# Substitutions in a minibinder for a Paenibacillus sensor histidine kinase

The target is a sensor histidine kinase from Paenibacillus, possibly a single domain of it.

Target sequence: MIVLIEEFGKYLRGSFNSRNLDRVVSLEYELALLRSYLYIEKERFGNRLNIVWEVDEELSLHLPPLSIQPLAENAVRHGILKRIRGGTLHIRITDHAKGTEIAISDDGVGMDQEKLDNILTHQDKEGGVGLLNTDRRLKQMYGDGLHISSHPDQGTTVSFHIPHVQKKED

Starting binder sequence: QFPGSPSSFDADQRAHAYRTLGLALRLIREYRRRGADREIVRALLAVVREFLQERRAVGIEFDPSDFRDRRDREDVRALLRADQ

Structure prediction before any mutation:
Amino acid sequence: MIVLIEEFGKYLRGSFNSRNLDRVVSLEYELALLRSYLYIEKERFGNRLNIVWEVDEELSLHLPPLSIQPLAENAVRHGILKRIRGGTLHIRITDHAKGTEIAISDDGVGMDQEKLDNILTHQDKEGGVGLLNTDRRLKQMYGDGLHISSHPDQGTTVSFHIPHVQKKED
Amino acid sequence: QFPGSPSSFDADQRAHAYRTLGLALRLIREYRRRGADREIVRALLAVVREFLQERRAVGIEFDPSDFRDRRDREDVRALLRADQ
Repeated sequence: MIVLIEEFGKYLRGSFNSRNLDRVVSLEYELALLRSYLYIEKERFGNRLNIVWEVDEELSLHLPPLSIQPLAENAVRHGILKRIRGGTLHIRITDHAKGTEIAISDDGVGMDQEKLDNILTHQDKEGGVGLLNTDRRLKQMYGDGLHISSHPDQGTTVSFHIPHVQKKED
Repeated sequence: QFPGSPSSFDADQRAHAYRTLGLALRLIREYRRRGADREIVRALLAVVREFLQERRAVGIEFDPSDFRDRRDREDVRALLRADQ
């Protein structure tokens, strides 16, 4: 019960930090917010939501705020929980020679080609989770945005890459 | 040269705050449906009220009509009335 109140508080307060609006945050900060969000959804849906964490240890990564959580929210709300039986969310963060890959996968309802073609060209009608905004922010900072793989009834994977190489200064 | 419109991060923060409040209220509704202890529900609502105050301090206010879900609108209205 104390854990519930603490995680609830972290979720509500952690998504807003005025000093970080235009800066990067640590991966640990973003993952702490994600864990709090997923704790809340797990409390709501029980065995309909399963979560698998595959995160490399000791990552020293910084990334824009709200780079991971919107992807997970989208997977839960629009993929997994659209199935009566629910499904599984996989969170994979893998360190490679050239950078770190972040991938959010679900085994939910997936998208047909028409939805897939439109997902990054229109604002999300639900008013909350904006893959478009995340894609734009990543493109602005790193030159590459979201990569989405989805097929009906096979689920969705959304991924992006944070390079190890820092921006050169003049 | 000045940027054109306000940062897309400001819009993202407002949208995220709305999703955050909506999720929080849905969790509280779920606990009420399960018959949770009134003290648990009260504690959760106290955290939500602190959240509202913190967001208001930085210019984010919640309009019930901006929530698409009817139950979210009702809960936001009730929350704002109790805050007066």

All structures and binding effects described here are predicted by computation, and none is measured in an experiment.

## Around the target's Phe16

What does F51E do in the binder's second helix?

Result: The substitution is computed to be favorable and enters the working design. Phe51 rests on the target's Leu12. Glu51 keeps that contact, reaches the target's Arg13 and Phe16, and forms a salt bridge with Arg13. Pairing opposite charges plausibly helps, but the pose also shifts, so the gain may have several sources. The binder's Ala17 and Thr20 now meet Phe16, and Thr20 hydrogen-bonds to the target's Tyr11, while some contacts with the target's Ile40, Glu43 and Arg44 disappear.

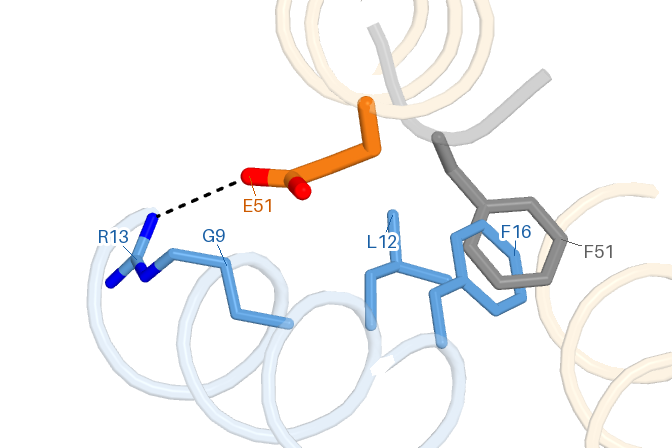
F51E is shown with the old side chain in gray, the new one in orange, and the target's Gly9, Leu12, Arg13 and Phe16 in blue. Here and below, any dashes link polar atoms that lie close in one sampled model; the discussion ignores those that don't recur across predictions.

How does F62L, in a binder loop, fare?

Result: It scores far below the working design, so Phe62 stays. The aromatic ring lies against the target's Phe16, whereas leucine finds no lasting contact, and the binder's Leu21 also loses touch with Phe16. This spot seems to need the reach and flat face of a ring.

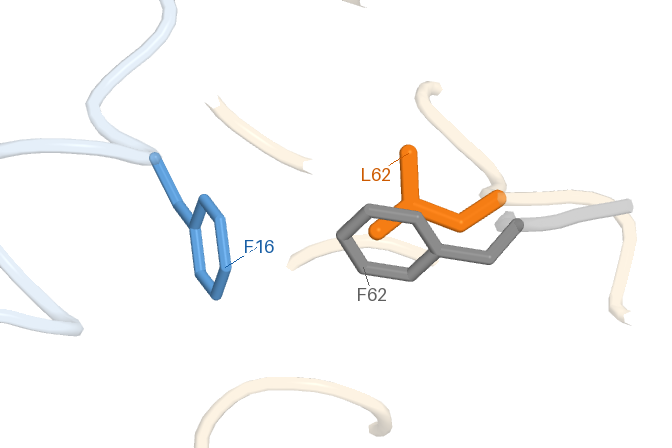
F62L is shown beside the target's Phe16.

## The middle of the binder's first helix

What happens with A24R?

Result: It is predicted to destabilize the complex greatly and is dropped. Ala24 sits against the target's Phe8. With arginine, the binder cannot be placed reliably, so its new contacts are unknown. A long, charged side chain probably fits poorly where a methyl group meets a nonpolar surface.

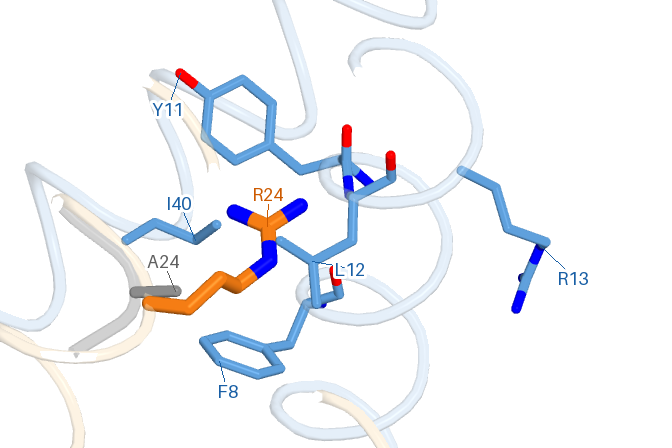
A24R is laid onto the earlier design's pose, among the target's Phe8, Tyr11, Leu12, Arg13 and Ile40.

What is the effect of H16S, about two turns earlier?

Result: The substitution is expected to hurt, and His16 remains. Histidine hydrogen-bonds to the target's Ser15 and Glu73 and fits against Ser15, Leu66 and Gln69. Serine retains only the Leu66 contact, and the bond from the binder's Thr20 to the target's Tyr11 is lost too. Although polar, serine is probably too short to span this site.

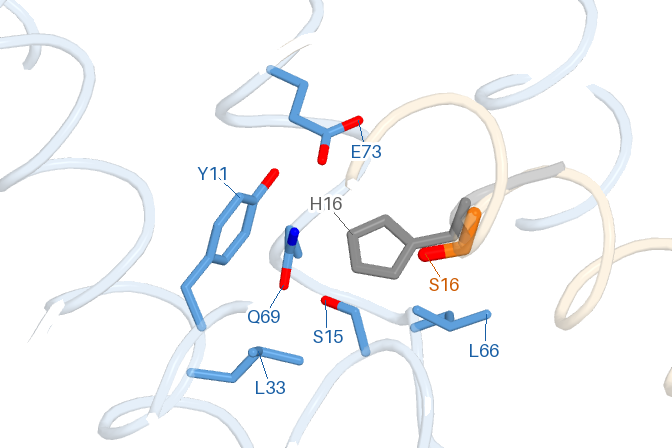
H16S is shown with the target's Ser15, Leu66, Gln69 and Glu73.

How does A24W compare with the working design?

Result: It scores far below, and alanine is kept. In place of Ala24's close contact with the target's Phe8, tryptophan yields no trustworthy binding arrangement. Since this largely nonpolar residue fares as poorly as arginine, bulk is the likelier shared problem than charge.

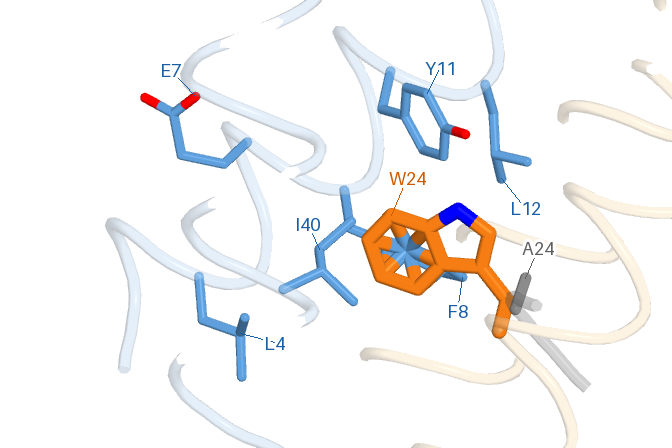
A24W is shown near the target's Leu4, Phe8, Tyr11, Leu12 and Ile40.

## Across the binder's helical face

What follows from R55L in the second helix?

Result: It is predicted to stabilize the complex greatly and joins F51E in the working design. Both arginine and leucine lie against the target's Phe16. Elsewhere, the binder's Val48 gains contact with the target's Leu12, while the binder's Leu21 and Ile28 lose Phe16 and Phe8, respectively. These changes alone do not explain so large a gain. Leucine may cover the aromatic ring without the cost of partly burying a charge.

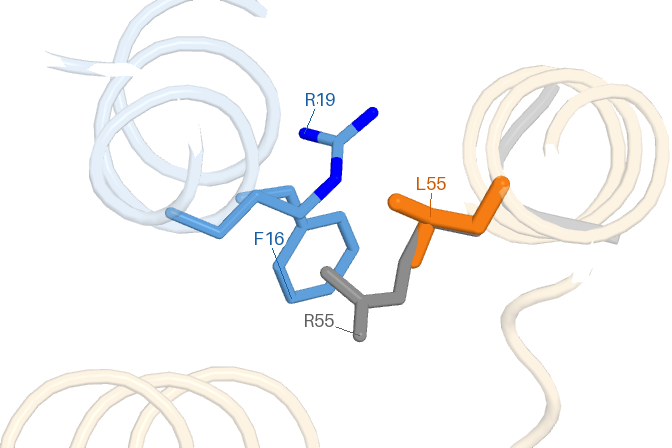
R55L is shown with the target's Phe16 and Arg19.

What does I40V do near the start of that helix?

Result: It scores about level with the working design and is not adopted. Isoleucine and valine both touch the target's Met1, suggesting that the extra carbon matters little. A contact also appears between the binder's Phe9 and the target's Arg19, with no evident net benefit.

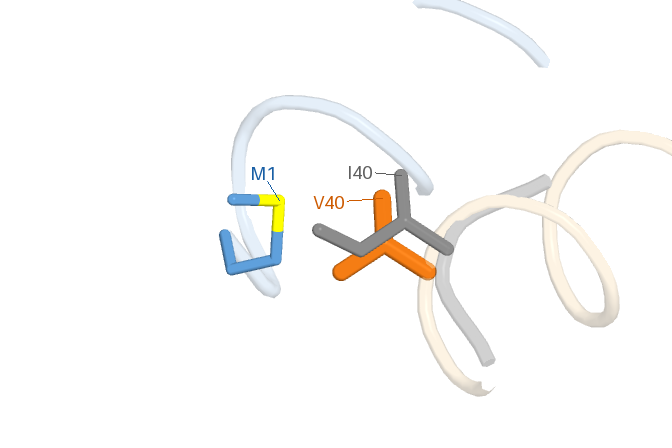
I40V is shown next to the target's Met1.

How does H16T fare in the first helix?

Result: It is computed to be unfavorable, so histidine stays. In this working design, His16 hydrogen-bonds to the target's Ser15 and touches Ser15, Leu66 and Gln69. Threonine holds only Leu66, and a new contact between the binder's Phe9 and the target's Arg19 does not make up the difference. As with serine, a short hydroxyl side chain apparently lacks the ring's reach.

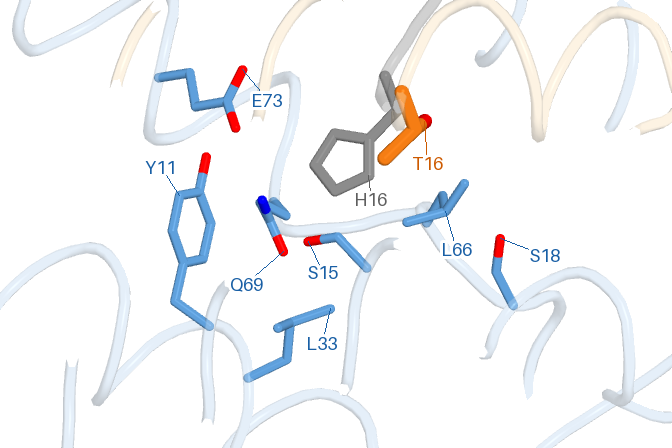
H16T is shown among the target's Ser15, Leu66, Gln69 and Glu73.

What is the outcome of L44N in the second helix?

Result: The substitution is expected to hurt badly and is discarded. Leu44 nestles against the target's Ile5 and Phe8, while the asparagine variant has no dependable pose. The side chains are similar in size, which points to polarity: an amide would give up its bonds to water with little to replace them on this oily patch.

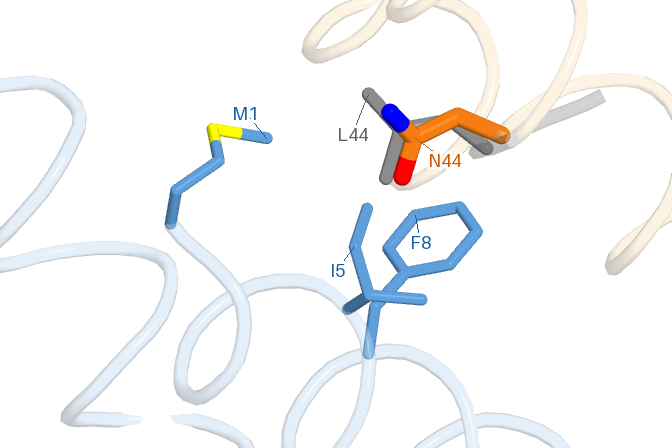
L44N is laid onto the earlier design's pose, beside the target's Met1, Ile5 and Phe8.

## The ends of the interface

What does F9W do in the loop before the binder's first helix?

Result: It scores above the working design and is carried forward. Phe9 has no consistent target contact at this stage. Trp9 lies against the target's Phe16 and Arg19 and hydrogen-bonds to the Phe16 backbone, and the binder's His16 regains its bond to the target's Glu73. Tryptophan offers a broader ring and an NH donor that phenylalanine lacks, and both may contribute.

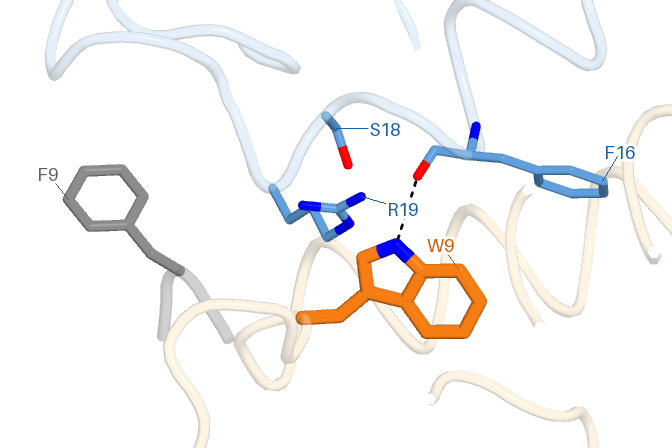
F9W is shown with the old binder laid onto the new pose, near the target's Phe16, Ser18 and Arg19.

With Trp9 in place, how does I40V fare in the second helix?

Result: It is again computed to be about neutral, and Ile40 is retained. Either side chain reaches the target's Met1, and no other contacts change. The position appears to accept both branched, nonpolar residues.

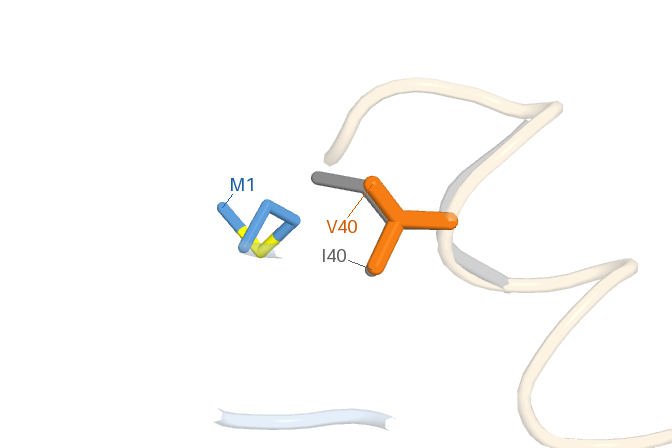
I40V is shown with the target's Met1.

## Along the binder's helices

What happens with A17V in the first helix?

Result: It is predicted to be strongly destabilizing, and Ala17 stays. Valine touches the target's Phe16 just as alanine does. However, the binder's Trp9 loses both its packing and its hydrogen bond with Phe16, and His16 loses its bond to the target's Glu73. The added methyl groups may crowd these neighbors out of position.

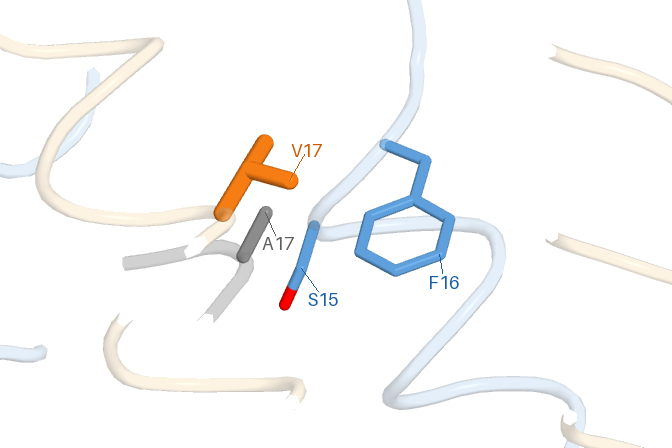
A17V is shown beside the target's Ser15 and Phe16.

What is the effect of R26Y, farther along that helix?

Result: It scores far below the working design and is not kept. Arg26 lies near the target's Arg77, a pairing of like charges. Tyrosine removes that pairing and leans on the target's Arg44, but the salt bridge from the binder's Glu30 to Arg44 disappears. Losing the bridge may outweigh any relief from repulsion.

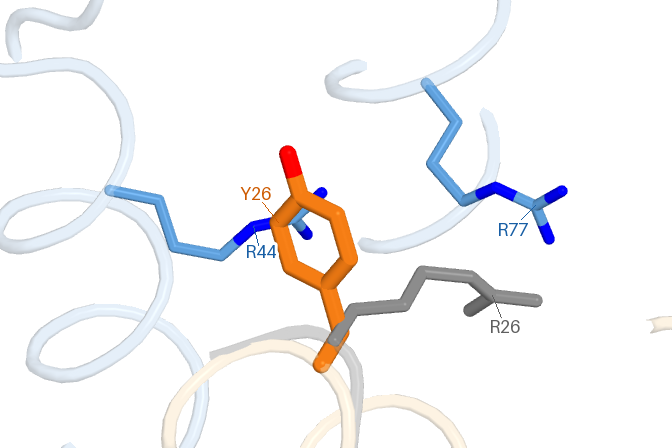
R26Y is shown with the target's Arg44 and Arg77.

How does A24I fare in the middle of the same helix?

Result: It is computed to be highly unfavorable, leaving the working design unchanged. Ala24 now touches the target's Phe8 and Leu12, and isoleucine adds Tyr11. Yet the binder's Val47 and Val48 both lose the target's Phe8, and its Thr20 loses the target's Phe16. The larger residue probably props the surfaces apart, consistent with the size limit suggested by arginine and tryptophan.

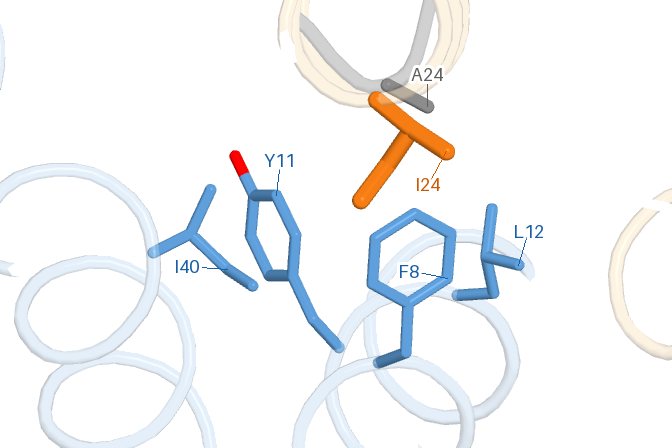
A24I is shown among the target's Phe8, Tyr11, Leu12 and Ile40.

What does V58I do at the end of the second helix?

Result: It is expected to make little difference, and Val58 remains. Valine only grazes the target's Arg19. Isoleucine settles against it, but the binder's Ile60 loses its own contact with Arg19, so one interaction may simply replace another.

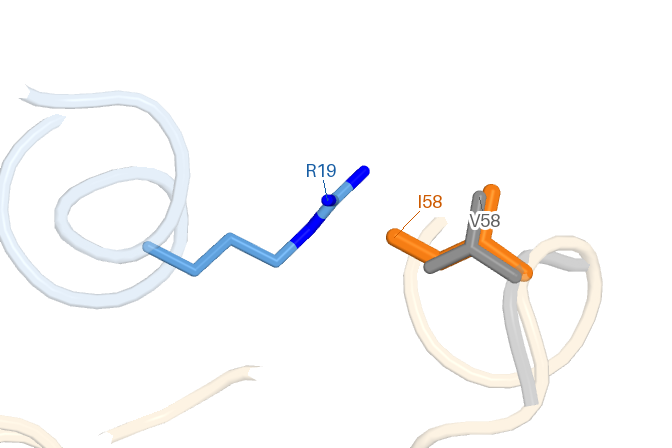
V58I is shown next to the target's Arg19.

## The whole interface

The best design overall carries F9W, F51E and R55L. It scores far above the starting design, and its interface is predicted with confidence.

Final binder sequence: QFPGSPSSWDADQRAHAYRTLGLALRLIREYRRRGADREIVRALLAVVREELQELRAVGIEFDPSDFRDRRDREDVRALLRADQ

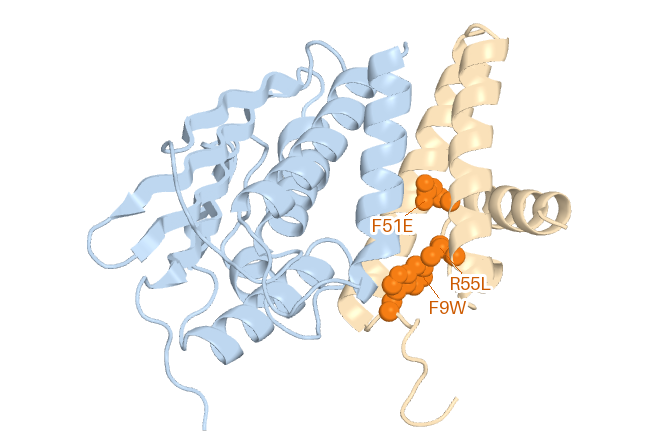
The final complex is shown with the target in pale blue, the binder in pale orange, and the side chains changed by F9W, F51E and R55L as orange spheres.

What does this target want from a binder?

The predictions favor close, mostly nonpolar coverage of the target's Phe8, Leu12 and Phe16. Near Phe8, that means a hydrophobic Leu44 and a small Ala24 on the binder. Around Phe16, it means a small Ala17, a nonpolar Leu55, an aromatic Phe62 and a Trp9 that can both pack and donate a hydrogen bond.

Polar residues are favored where they reach a partner: the binder's Glu51 with the target's Arg13, His16 with the target's Ser15 and Glu73, and, on indirect evidence, Glu30 with the target's Arg44. Binder positions 40 and 58 accept either valine or isoleucine.

The predictions argue against extra bulk at binder positions 17 and 24, a short side chain at 16, a polar amide at 44, leucine at 62 and tyrosine at 26. They also caution against gaining a local contact at the expense of interactions that neighboring residues already make.